# Side-chain preferences at the interface between a minibinder and ClpS

An arginine projects from a loop of ClpS, the ATP-dependent Clp protease adapter protein of Nitratidesulfovibrio vulgaris, placing a positive charge beside a helical face of mixed polar and hydrophobic character. A 92-residue minibinder is modelled against this surface.

Target sequence: MSNGPLAPGYDSDILVEDDVRLPRMYRVLLHNDDYTTMEFVVSILVEVFRKTAEQATAIMLAVHRDGVGECGVYTFEVAETKAAIVHARARREGYPLRCSTEEV

Starting binder sequence: EEESREEVWEAVTEEEKAELFRILADYSKGKKIAYTEDQVADYVDVVDLLSELGEEGVITGDTEAARKLRRLFRRMRPIVRRVRRRWRRRQQ

Predicted starting complex, target first:
């Protein structure tokens, strides 16, 4: 089934069978600070990372206790974008919340 | 200004362009080698989140965060469009 306007000739020869089959995965981390409220951290975990309220609370407490907490594991594009969304939301509210990514 | 943004997209490496094309091609053929259904759903989730931020006005302007979000959104749209077409076909 054709997808319409894709240029002809992209069958298999152009897509050259190059090898990498599994995307690299990245964990997304939240970092503790003295200014971001616990309520805001929980809201980020529920709304951006789709955690249940119970999961979000547990991760928030880990961030407070350990200095860092893992929000999830995603492909590069998703991890980068979720981190950028966290920063955008935090800045809008005036919080210095840091969100980072690292390869798993 | 406008040419600067096109220059950024033209500077996206051939490797990155090839990867996006390969993901779309594999998924359209029903392959799961590159992405699981959950990973594909994560892409759709990101597009939905970016749409919400656009309505809130957060991804407008010229901040580094806004530019990054807009660039990633544009790279993700073709993938999400393909996913939604595949999902619609499976509903028939």
């Amino acid at each position: 089934m054709s997808n319409g306007p894709l240029a002809p000739g992209y069958d298999s020869d152009i897509l050259v069978e190059d090898d990498v089959r599994l995307p690299r995965m990245y964990r997304v981390l939240l970092h503790n600070d003295d200014y971001t409220t616990m309520e805001f951290v929980v809201s980020i975990l529920v709304e951006v990372f789709r955690k249940t309220a119970e999961q979000a609370t547990a991760i928030m407490l880990a961030v407070h206790r350990d200095g860092v907490g893992e929000c999830g594991v995603y492909t590069f594009e998703v991890a980068e974008t979720k981190a950028a969304i966290v920063h955008a939301r935090a800045r809008r509210e005036g919080y210095p919340l840091r969100c980072s990514t690292e390869e798993v | 200004e406008e040419e600067s943004r096109e220059e950024v997209w033209e500077a996206v490496t051939e490797e990155e362009k090839a990867e996006l094309f390969r993901i779309l091609a594999d998924y359209s053929k029903g392959k799961k080698i590159a992405y699981t259904e959950d990973q594909v759903a994560d892409y759709v989730d990101v597009v939905d989140l970016l749409s919400e931020l656009g309505e809130e006005g957060v991804i407008t302007g010229d901040t580094e965060a806004a530019r990054k979000l807009r660039r990633l959104f544009r790279r993700m749209r073709p993938i999400v469009r393909r996913v939604r077409r595949r999902w619609r076909r499976r509903q028939q």

All structures and effects on binding described here are computed, and none has been tested by experiment. The binder's third helix initially lies across target Val78, Thr81 and Ile85, with binder Asp45 pairing with the loop arginine, Arg50. Each step makes one or more replacements in the template, the best binder so far, and is judged against it.

## The charged rim and the target's N-terminal loop

The first step, Glu52Asp, shortens a third-helix side chain that forms a salt bridge with target Arg89. In the prediction, this mutant looks like a setback, and it is dropped. No reliable pose emerges, so the idea that aspartate falls short of the arginine remains an inference.

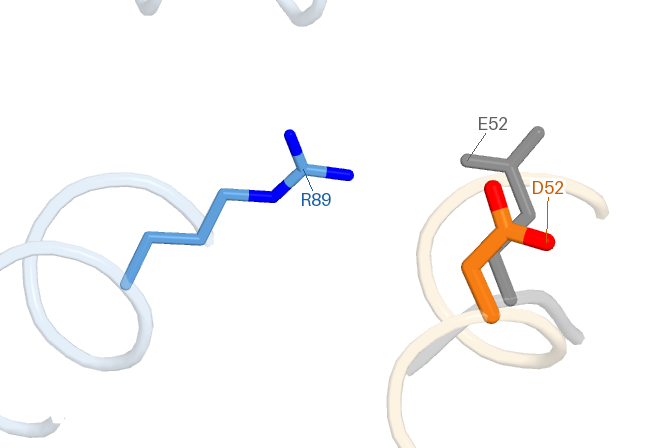
Glu52Asp beside target Arg89, with the old side chain gray, the new one orange and target residues blue. Throughout, dashed lines are the polar contacts of just the one model drawn; the text counts only contacts that most of the models share.

Step 2 combines Ser28Thr, Ala34Val and Ser51Asp. Neither serine has a steady target contact, while the loop residue Ala34 grazes target Arg21 and Pro23. Under these replacements, predicted affinity moves sharply upward, and the variant becomes the template. Val34 rests against target Val20 and forms a main-chain hydrogen bond with Arg21. The pose shifts, binder Lys32 also bonds to the Arg21 backbone, and binder Tyr27 hydrogen bonds to target Glu77. A β-branched valine may favor the extended shape needed for backbone pairing, although its contribution is not isolated.

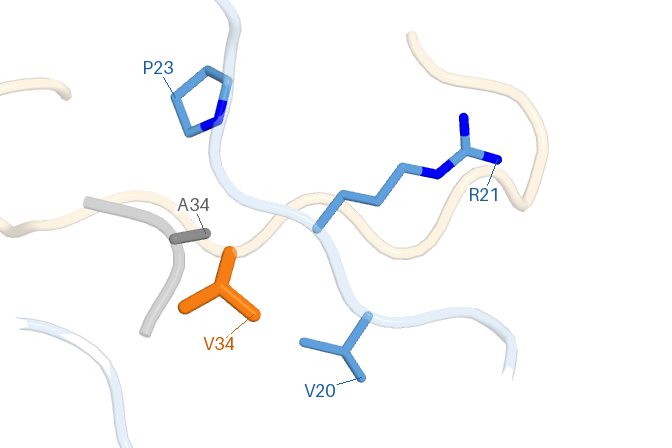
Ala34Val with target Val20, Arg21 and Pro23.

Lys32Glu next reverses the charge of a loop residue bonded to the backbone of target Arg21. As far as predicted binding goes, the replacement is neutral, and it is not retained. Glu32 sits near the like-charged target Asp19 but keeps the backbone bond, which probably matters more than its side chain.

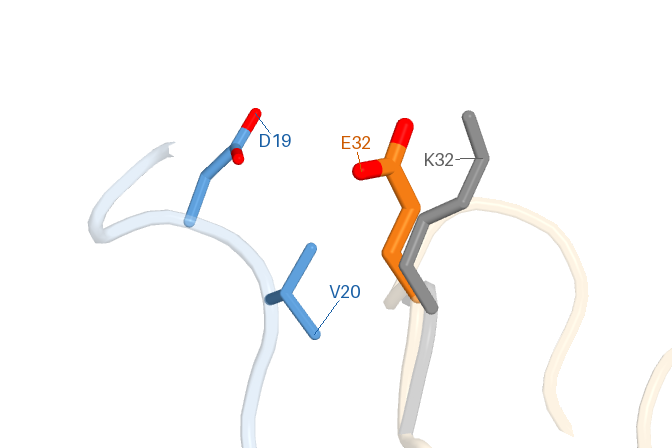
Lys32Glu with target Asp19 and Val20.

## The helical face and the Arg50 loop

Step 4 introduces Leu69Lys in the binder's fourth helix, where leucine lies against target Glu77. Due to this replacement, the modelled interaction is slightly reinforced, and Lys69 enters the template. Lysine keeps the Glu77 contact while adding a salt bridge to target Glu80 and a hydrogen bond to Thr81. A hydrocarbon stem with a positive tip plausibly suits this acidic patch.

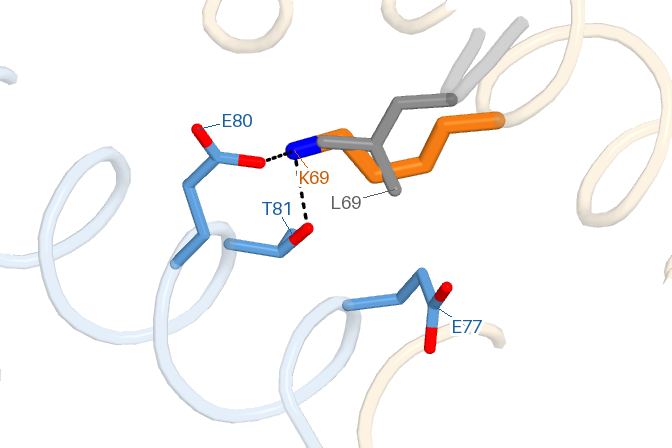
Leu69Lys with target Glu77, Glu80 and Thr81.

Val8Leu, Lys32Gly, Leu49Thr and Asp51Asn make up step 5. Leu49 touches target Val48, Arg50 and Ile85, Lys32 supplies its backbone bond, and the other two lack steady contacts. The computed result looks like a wash, and the template stands. Gly32 preserves the backbone bond, while Thr49 still meets Ile85 and hydrogen bonds to Arg50, perhaps offsetting the lost packing.

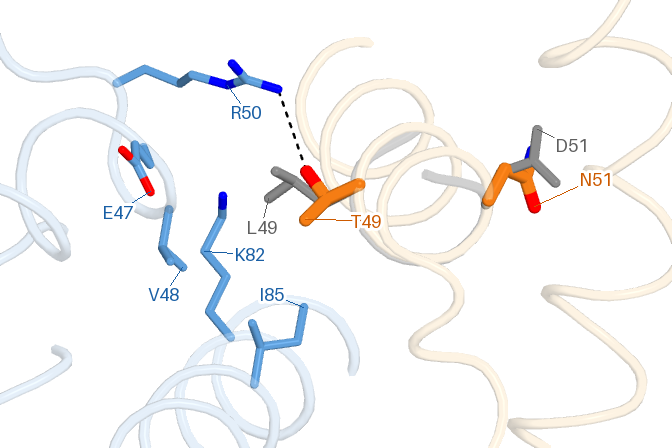
Leu49Thr and Asp51Asn, with target Val48, Arg50 and Ile85.

Step 6 joins Leu49Thr to Glu3Leu and Ile59Asp. In the template, Glu3 pairs with target Arg50 and Ile59 rests on target Thr81. Under this combination, expected affinity moves downward, and the variant is discarded. Thr49 again bonds to Arg50, but Leu3 only brushes that residue and Asp59 has no lasting contact. Losing a salt bridge and a packing contact together may explain the decline.

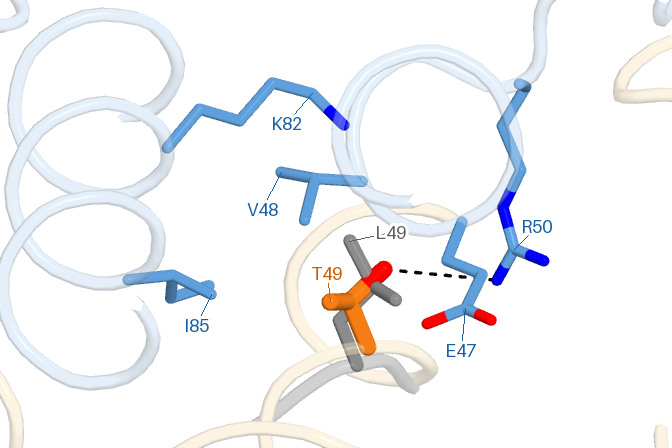
Leu49Thr with target Val48, Arg50 and Ile85.

Step 7 makes Lys31Glu, Gln39Tyr and Asp45Lys. Lys31 scarcely reaches target Arg21, Gln39 lies on target Pro23, Met25 and Thr75, and Asp45 bridges target Arg50 and Lys82. For binding, the set is predicted to be detrimental, and it is rejected. Tyr39 loses Thr75, Lys45 has no steady partner, and binder Asp42 leaves target Tyr74 and Val78. Placing a positive charge near two basic residues is the likeliest cause, though it is not tested alone.

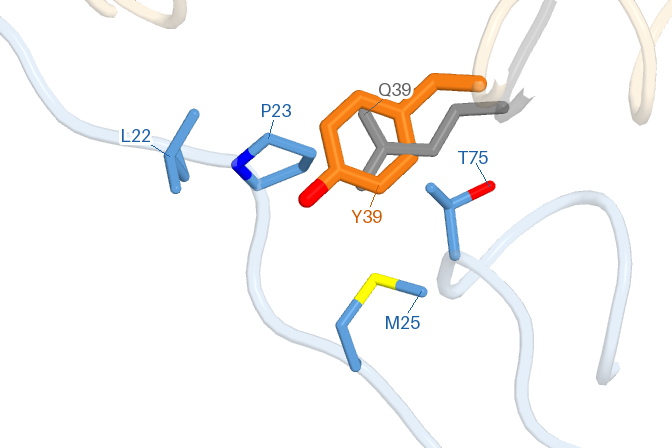
Gln39Tyr with target Leu22, Pro23, Met25 and Thr75.

## Around target Pro23

Gln39Met alone, in step 8, exchanges the amide lying on target Pro23, Met25 and Thr75 for a thioether. The modelled interaction is undisturbed, and the template is kept. Methionine touches the same three residues, suggesting that a flexible chain of this size serves whether polar or not.

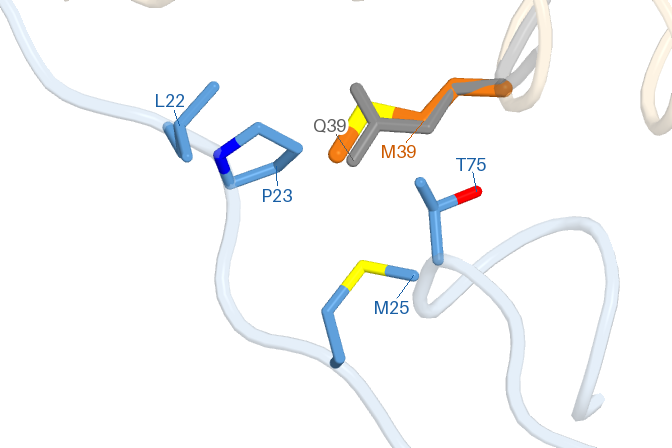
Gln39Met with target Leu22, Pro23, Met25 and Thr75.

Step 9 brings Glu2Leu, Lys32Gly, Ala41Ile and Arg85Glu. Of the original residues, only Lys32 steadily engages the target, at Arg21. This mutant looks like a draw in the prediction and is set aside. Glycine maintains the main-chain bond and the other three remain out of contact. New contacts elsewhere with the target's N-terminal tail bring no evident benefit.

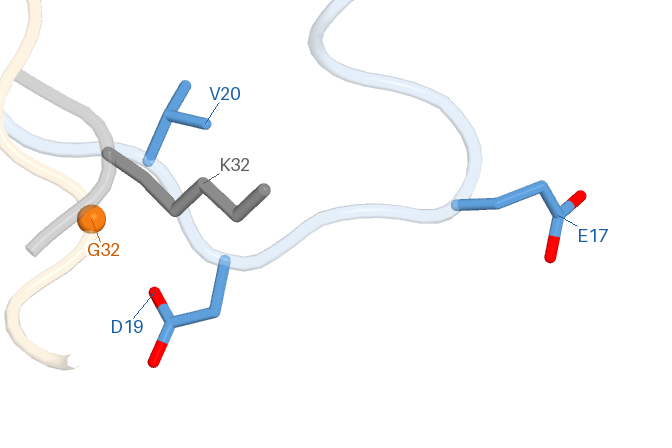
Lys32Gly with target Glu17, Asp19 and Val20.

In step 10, Glu3Gln, Ile33Phe and Lys69Leu alter residues that meet target Arg50, Pro23 and the acidic patch, respectively. Under these replacements, computed affinity hardly moves, so the template stays. Phe33 spreads over target Arg21, Leu22 and Pro23, whereas Gln3 loses Arg50 and Leu69 retains only Glu77. Wider packing may compensate for the missing polar bonds.

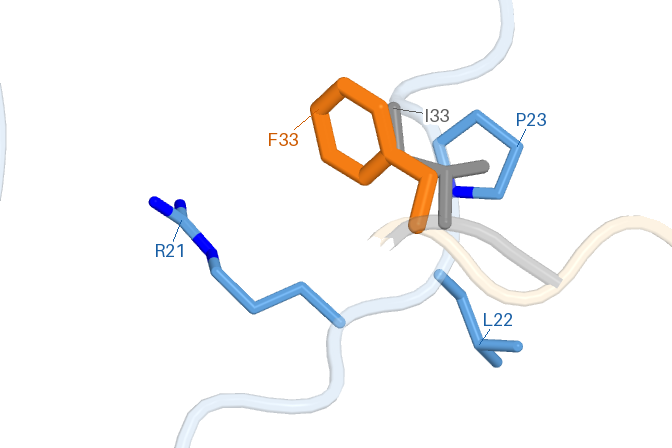
Ile33Phe with target Arg21, Leu22 and Pro23.

## The binder's third helix and its neighbors

Step 11 isolates Leu49Thr, removing the leucine that touches target Val48, Arg50 and Ile85. As far as modelled binding goes, it is neutral, and the template keeps leucine. Thr49 holds only a hydrogen bond to Arg50, apparently a fair exchange at this boundary between nonpolar and charged surface.

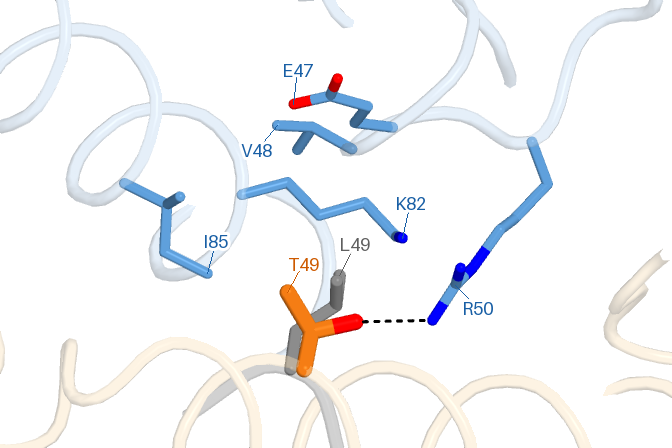
Leu49Thr with target Val48, Arg50, Lys82 and Ile85.

Step 12 combines Lys32Arg, at the backbone link to target Arg21, with Tyr43His, Leu50Thr and Phe73Asn. Tyr43 hydrogen bonds to target Thr75 and Glu77, Leu50 covers target Thr81 and Ile85, and Phe73 covers Glu77 and Thr81. Due to these replacements, the predicted interaction is undermined, and none is kept. His43 loses the bond to Glu77, Thr50 leaves Thr81, Asn73 disengages, and binder Lys69 loses its polar bonds. Thinner packing around Thr81 probably outweighs gains such as a salt bridge from Arg32 to target Glu17.

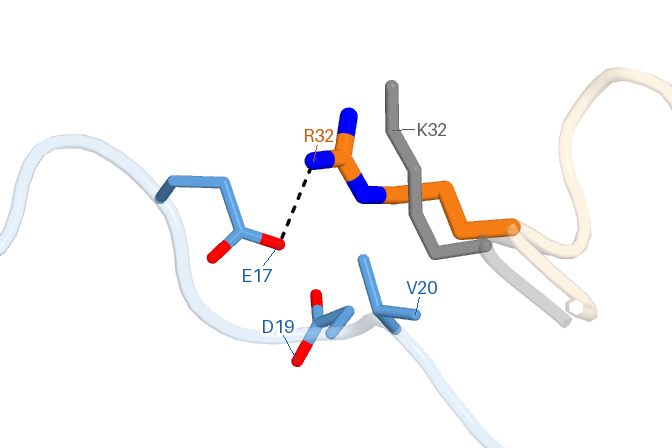
Lys32Arg with target Glu17, Asp19 and Val20.

Leu50Met, Asp51Met and Ile59Asp follow in step 13. Leu50 and Ile59 share target Thr81, Leu50 also meets Ile85, and Asp51 has no steady partner. The mutant looks level with the template in computed binding and is not adopted. Met50 keeps Thr81 alone, and Asp59 approaches the like-charged target Glu80. These contacts do not explain the tolerance, but the result cautions against blaming Ile59Asp alone for step 6.

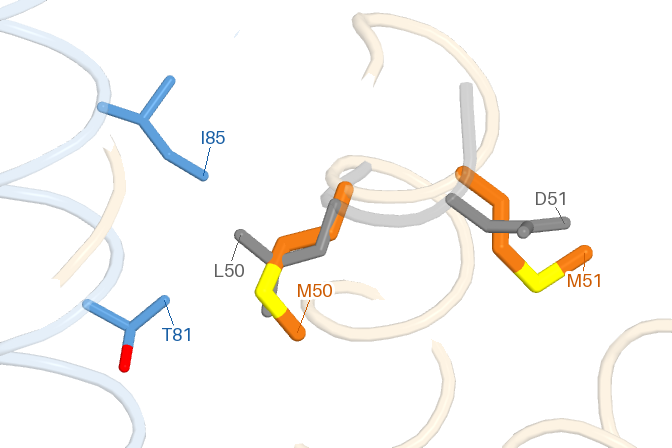
Leu50Met and Asp51Met, with target Thr81 and Ile85.

Step 14 makes Glu2Phe, Gln39Leu and Leu49Tyr. Glu2 is unengaged, Gln39 occupies the surface around target Pro23, and Leu49 meets target Val48, Arg50 and Ile85. Under this set, expected affinity stays about the same, and the template is unchanged. Leu39 keeps the glutamine's partners, the Phe2 backbone bonds to Arg50, and Tyr49 trades Arg50 for a hydrogen bond to target Arg89. Position 49 seems to have room for a ring.

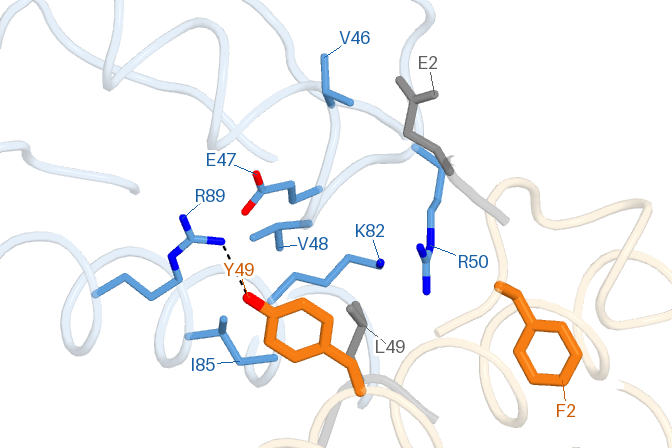
Leu49Tyr and Glu2Phe, with target Val48, Arg50, Ile85 and Arg89.

## The flanking loops and the surface between them

Step 15 tests Lys32Gly by itself, at the backbone link to target Arg21. For predicted binding the replacement is neutral, and lysine stays. The hydrogen bond survives, as is reasonable for a contact that needs no side-chain atoms.

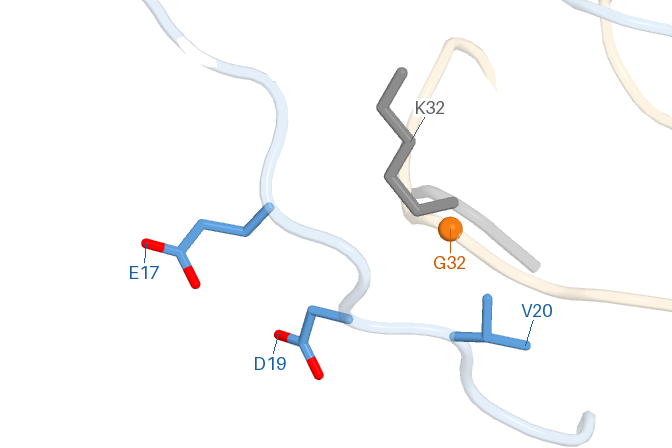
Lys32Gly beside target Glu17, Asp19 and Val20.

Leu49His, in step 16, puts an imidazole where leucine contacts target Val48, Arg50 and Ile85. The computed interaction is undisturbed, and the template stands. Like tyrosine, histidine lies against Val48 and Ile85 and hydrogen bonds to target Arg89, which may balance the lost Arg50 contact.

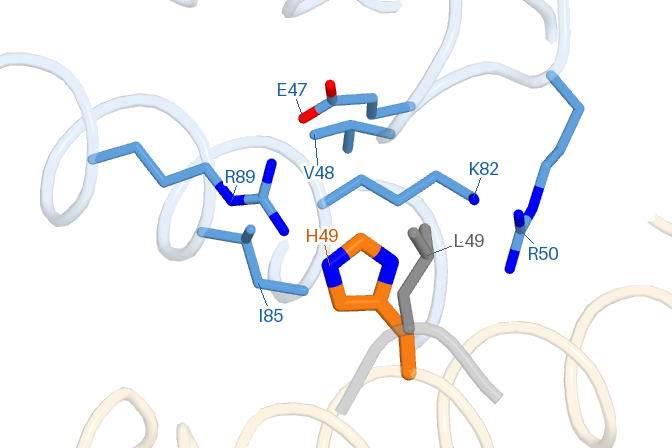
Leu49His with target Val48, Arg50, Ile85 and Arg89.

Step 17, Asp45Glu, lengthens the acid that bridges target Arg50 and Lys82. The mutant looks like a wash in the model and is not carried forward. Both salt bridges persist, suggesting that charge matters more here than exact reach.

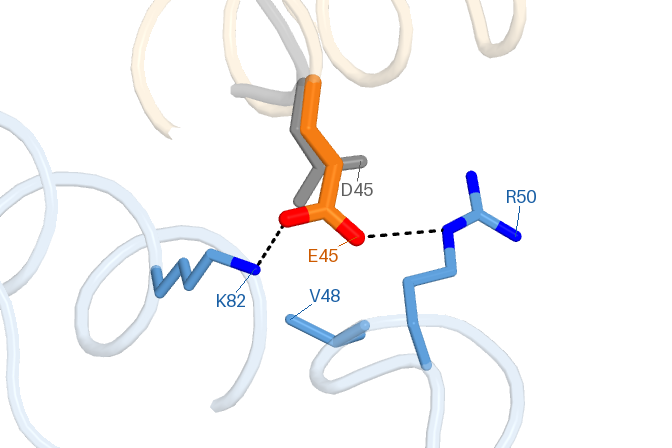
Asp45Glu with target Val48, Arg50 and Lys82.

Step 18 combines Lys32Gly, Leu49Thr, Leu50Pro and Lys69Leu. The old residues engage target Arg21, the Arg50 loop, Thr81 and Ile85, and the acidic patch. Under these replacements, predicted affinity does not appreciably move, and the template remains. Yet Thr49 and Pro50 lose steady contact, Gly32 only skims Arg21, and Leu69 keeps just Glu77. Proline also tends to disrupt helices, so the structure offers no good explanation for this tolerance.

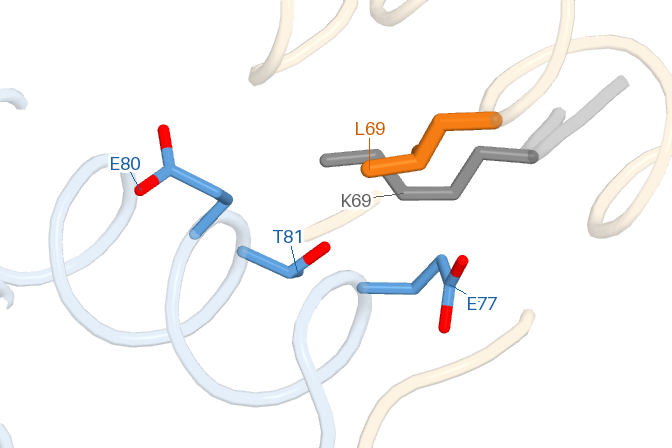
Lys69Leu with target Glu77, Glu80 and Thr81.

Step 19 makes Glu3Pro, Val8Leu, Gln39Met and Leu49Thr. Glu3 and Leu49 both meet target Arg50, Val8 is unengaged, and Gln39 lies on target Pro23, Met25 and Thr75. As far as predicted binding goes, the set is slightly beneficial, and it becomes the template. Thr49 and the Pro3 backbone hydrogen bond to Arg50, Leu8 grazes it, and Met39 extends to target Leu22. Since Gln39Met and Leu49Thr are each neutral alone, the gain may come from the other replacements or from small effects adding up.

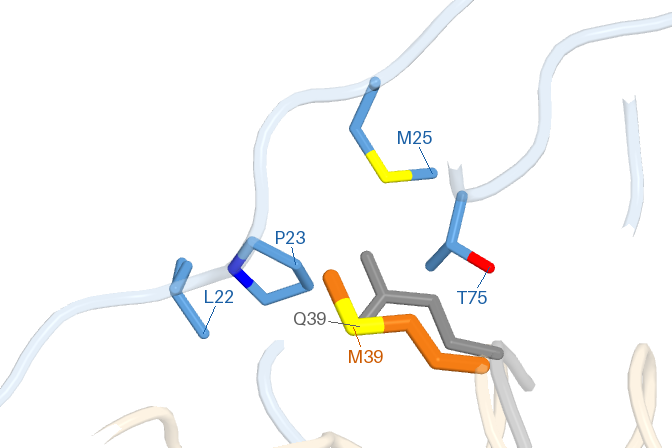
Gln39Met beside target Leu22, Pro23, Met25 and Thr75.

## The assembled interface

The best design overall comes from step 19 and carries Glu3Pro, Val8Leu, Ser28Thr, Ala34Val, Gln39Met, Leu49Thr, Ser51Asp and Leu69Lys. It is predicted to bind far better than the starting design, and its interface is modelled with confidence.

Final binder sequence: EEPSREELWEAVTEEEKAELFRILADYTKGKKIVYTEDMVADYVDVVDTLDELGEEGVITGDTEAARKKRRLFRRMRPIVRRVRRRWRRRQQ

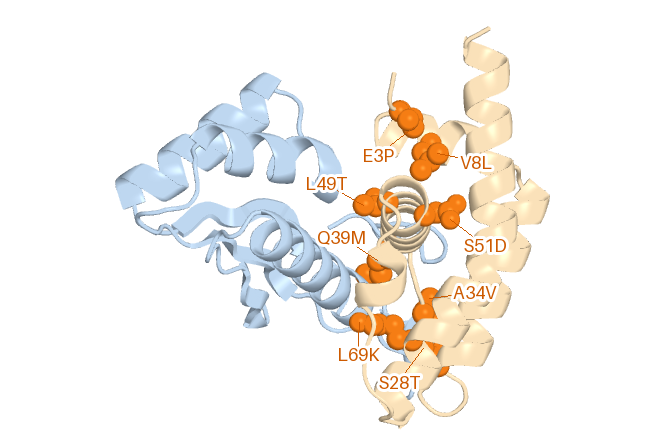
The final complex, with the target pale blue, the binder pale orange and side chains that differ from the start as orange spheres.

The predictions favor a binder loop that pairs its backbone with target Arg21. Valine at binder position 34 belongs to the combination with the largest gain, while position 32 accepts lysine, glutamate or glycine. Nearby, glutamine, methionine or leucine at position 39 can cover target Pro23 and Met25.

On the helical face, the favored designs keep binder Tyr27 and Tyr43 bonded to target Glu77, and the hydrophobic binder residues Val46, Leu50, Ile59 and Phe73 around target Thr81, although positions 50 and 59 tolerate change in some combinations. Charge complements this packing. An acid at binder position 45 serves target Arg50 and Lys82, and lysine at position 69 offers a small advantage near target Glu80. Binder position 49 is permissive, accepting leucine, threonine, histidine or tyrosine.

The predictions disfavor shortening binder Glu52, at least in the starting design. With less certainty about the individual replacements, they also argue against a positive charge at position 45, against giving up the contacts of positions 3 and 59 together, and against putting smaller polar residues at positions 43, 50 and 73 at once.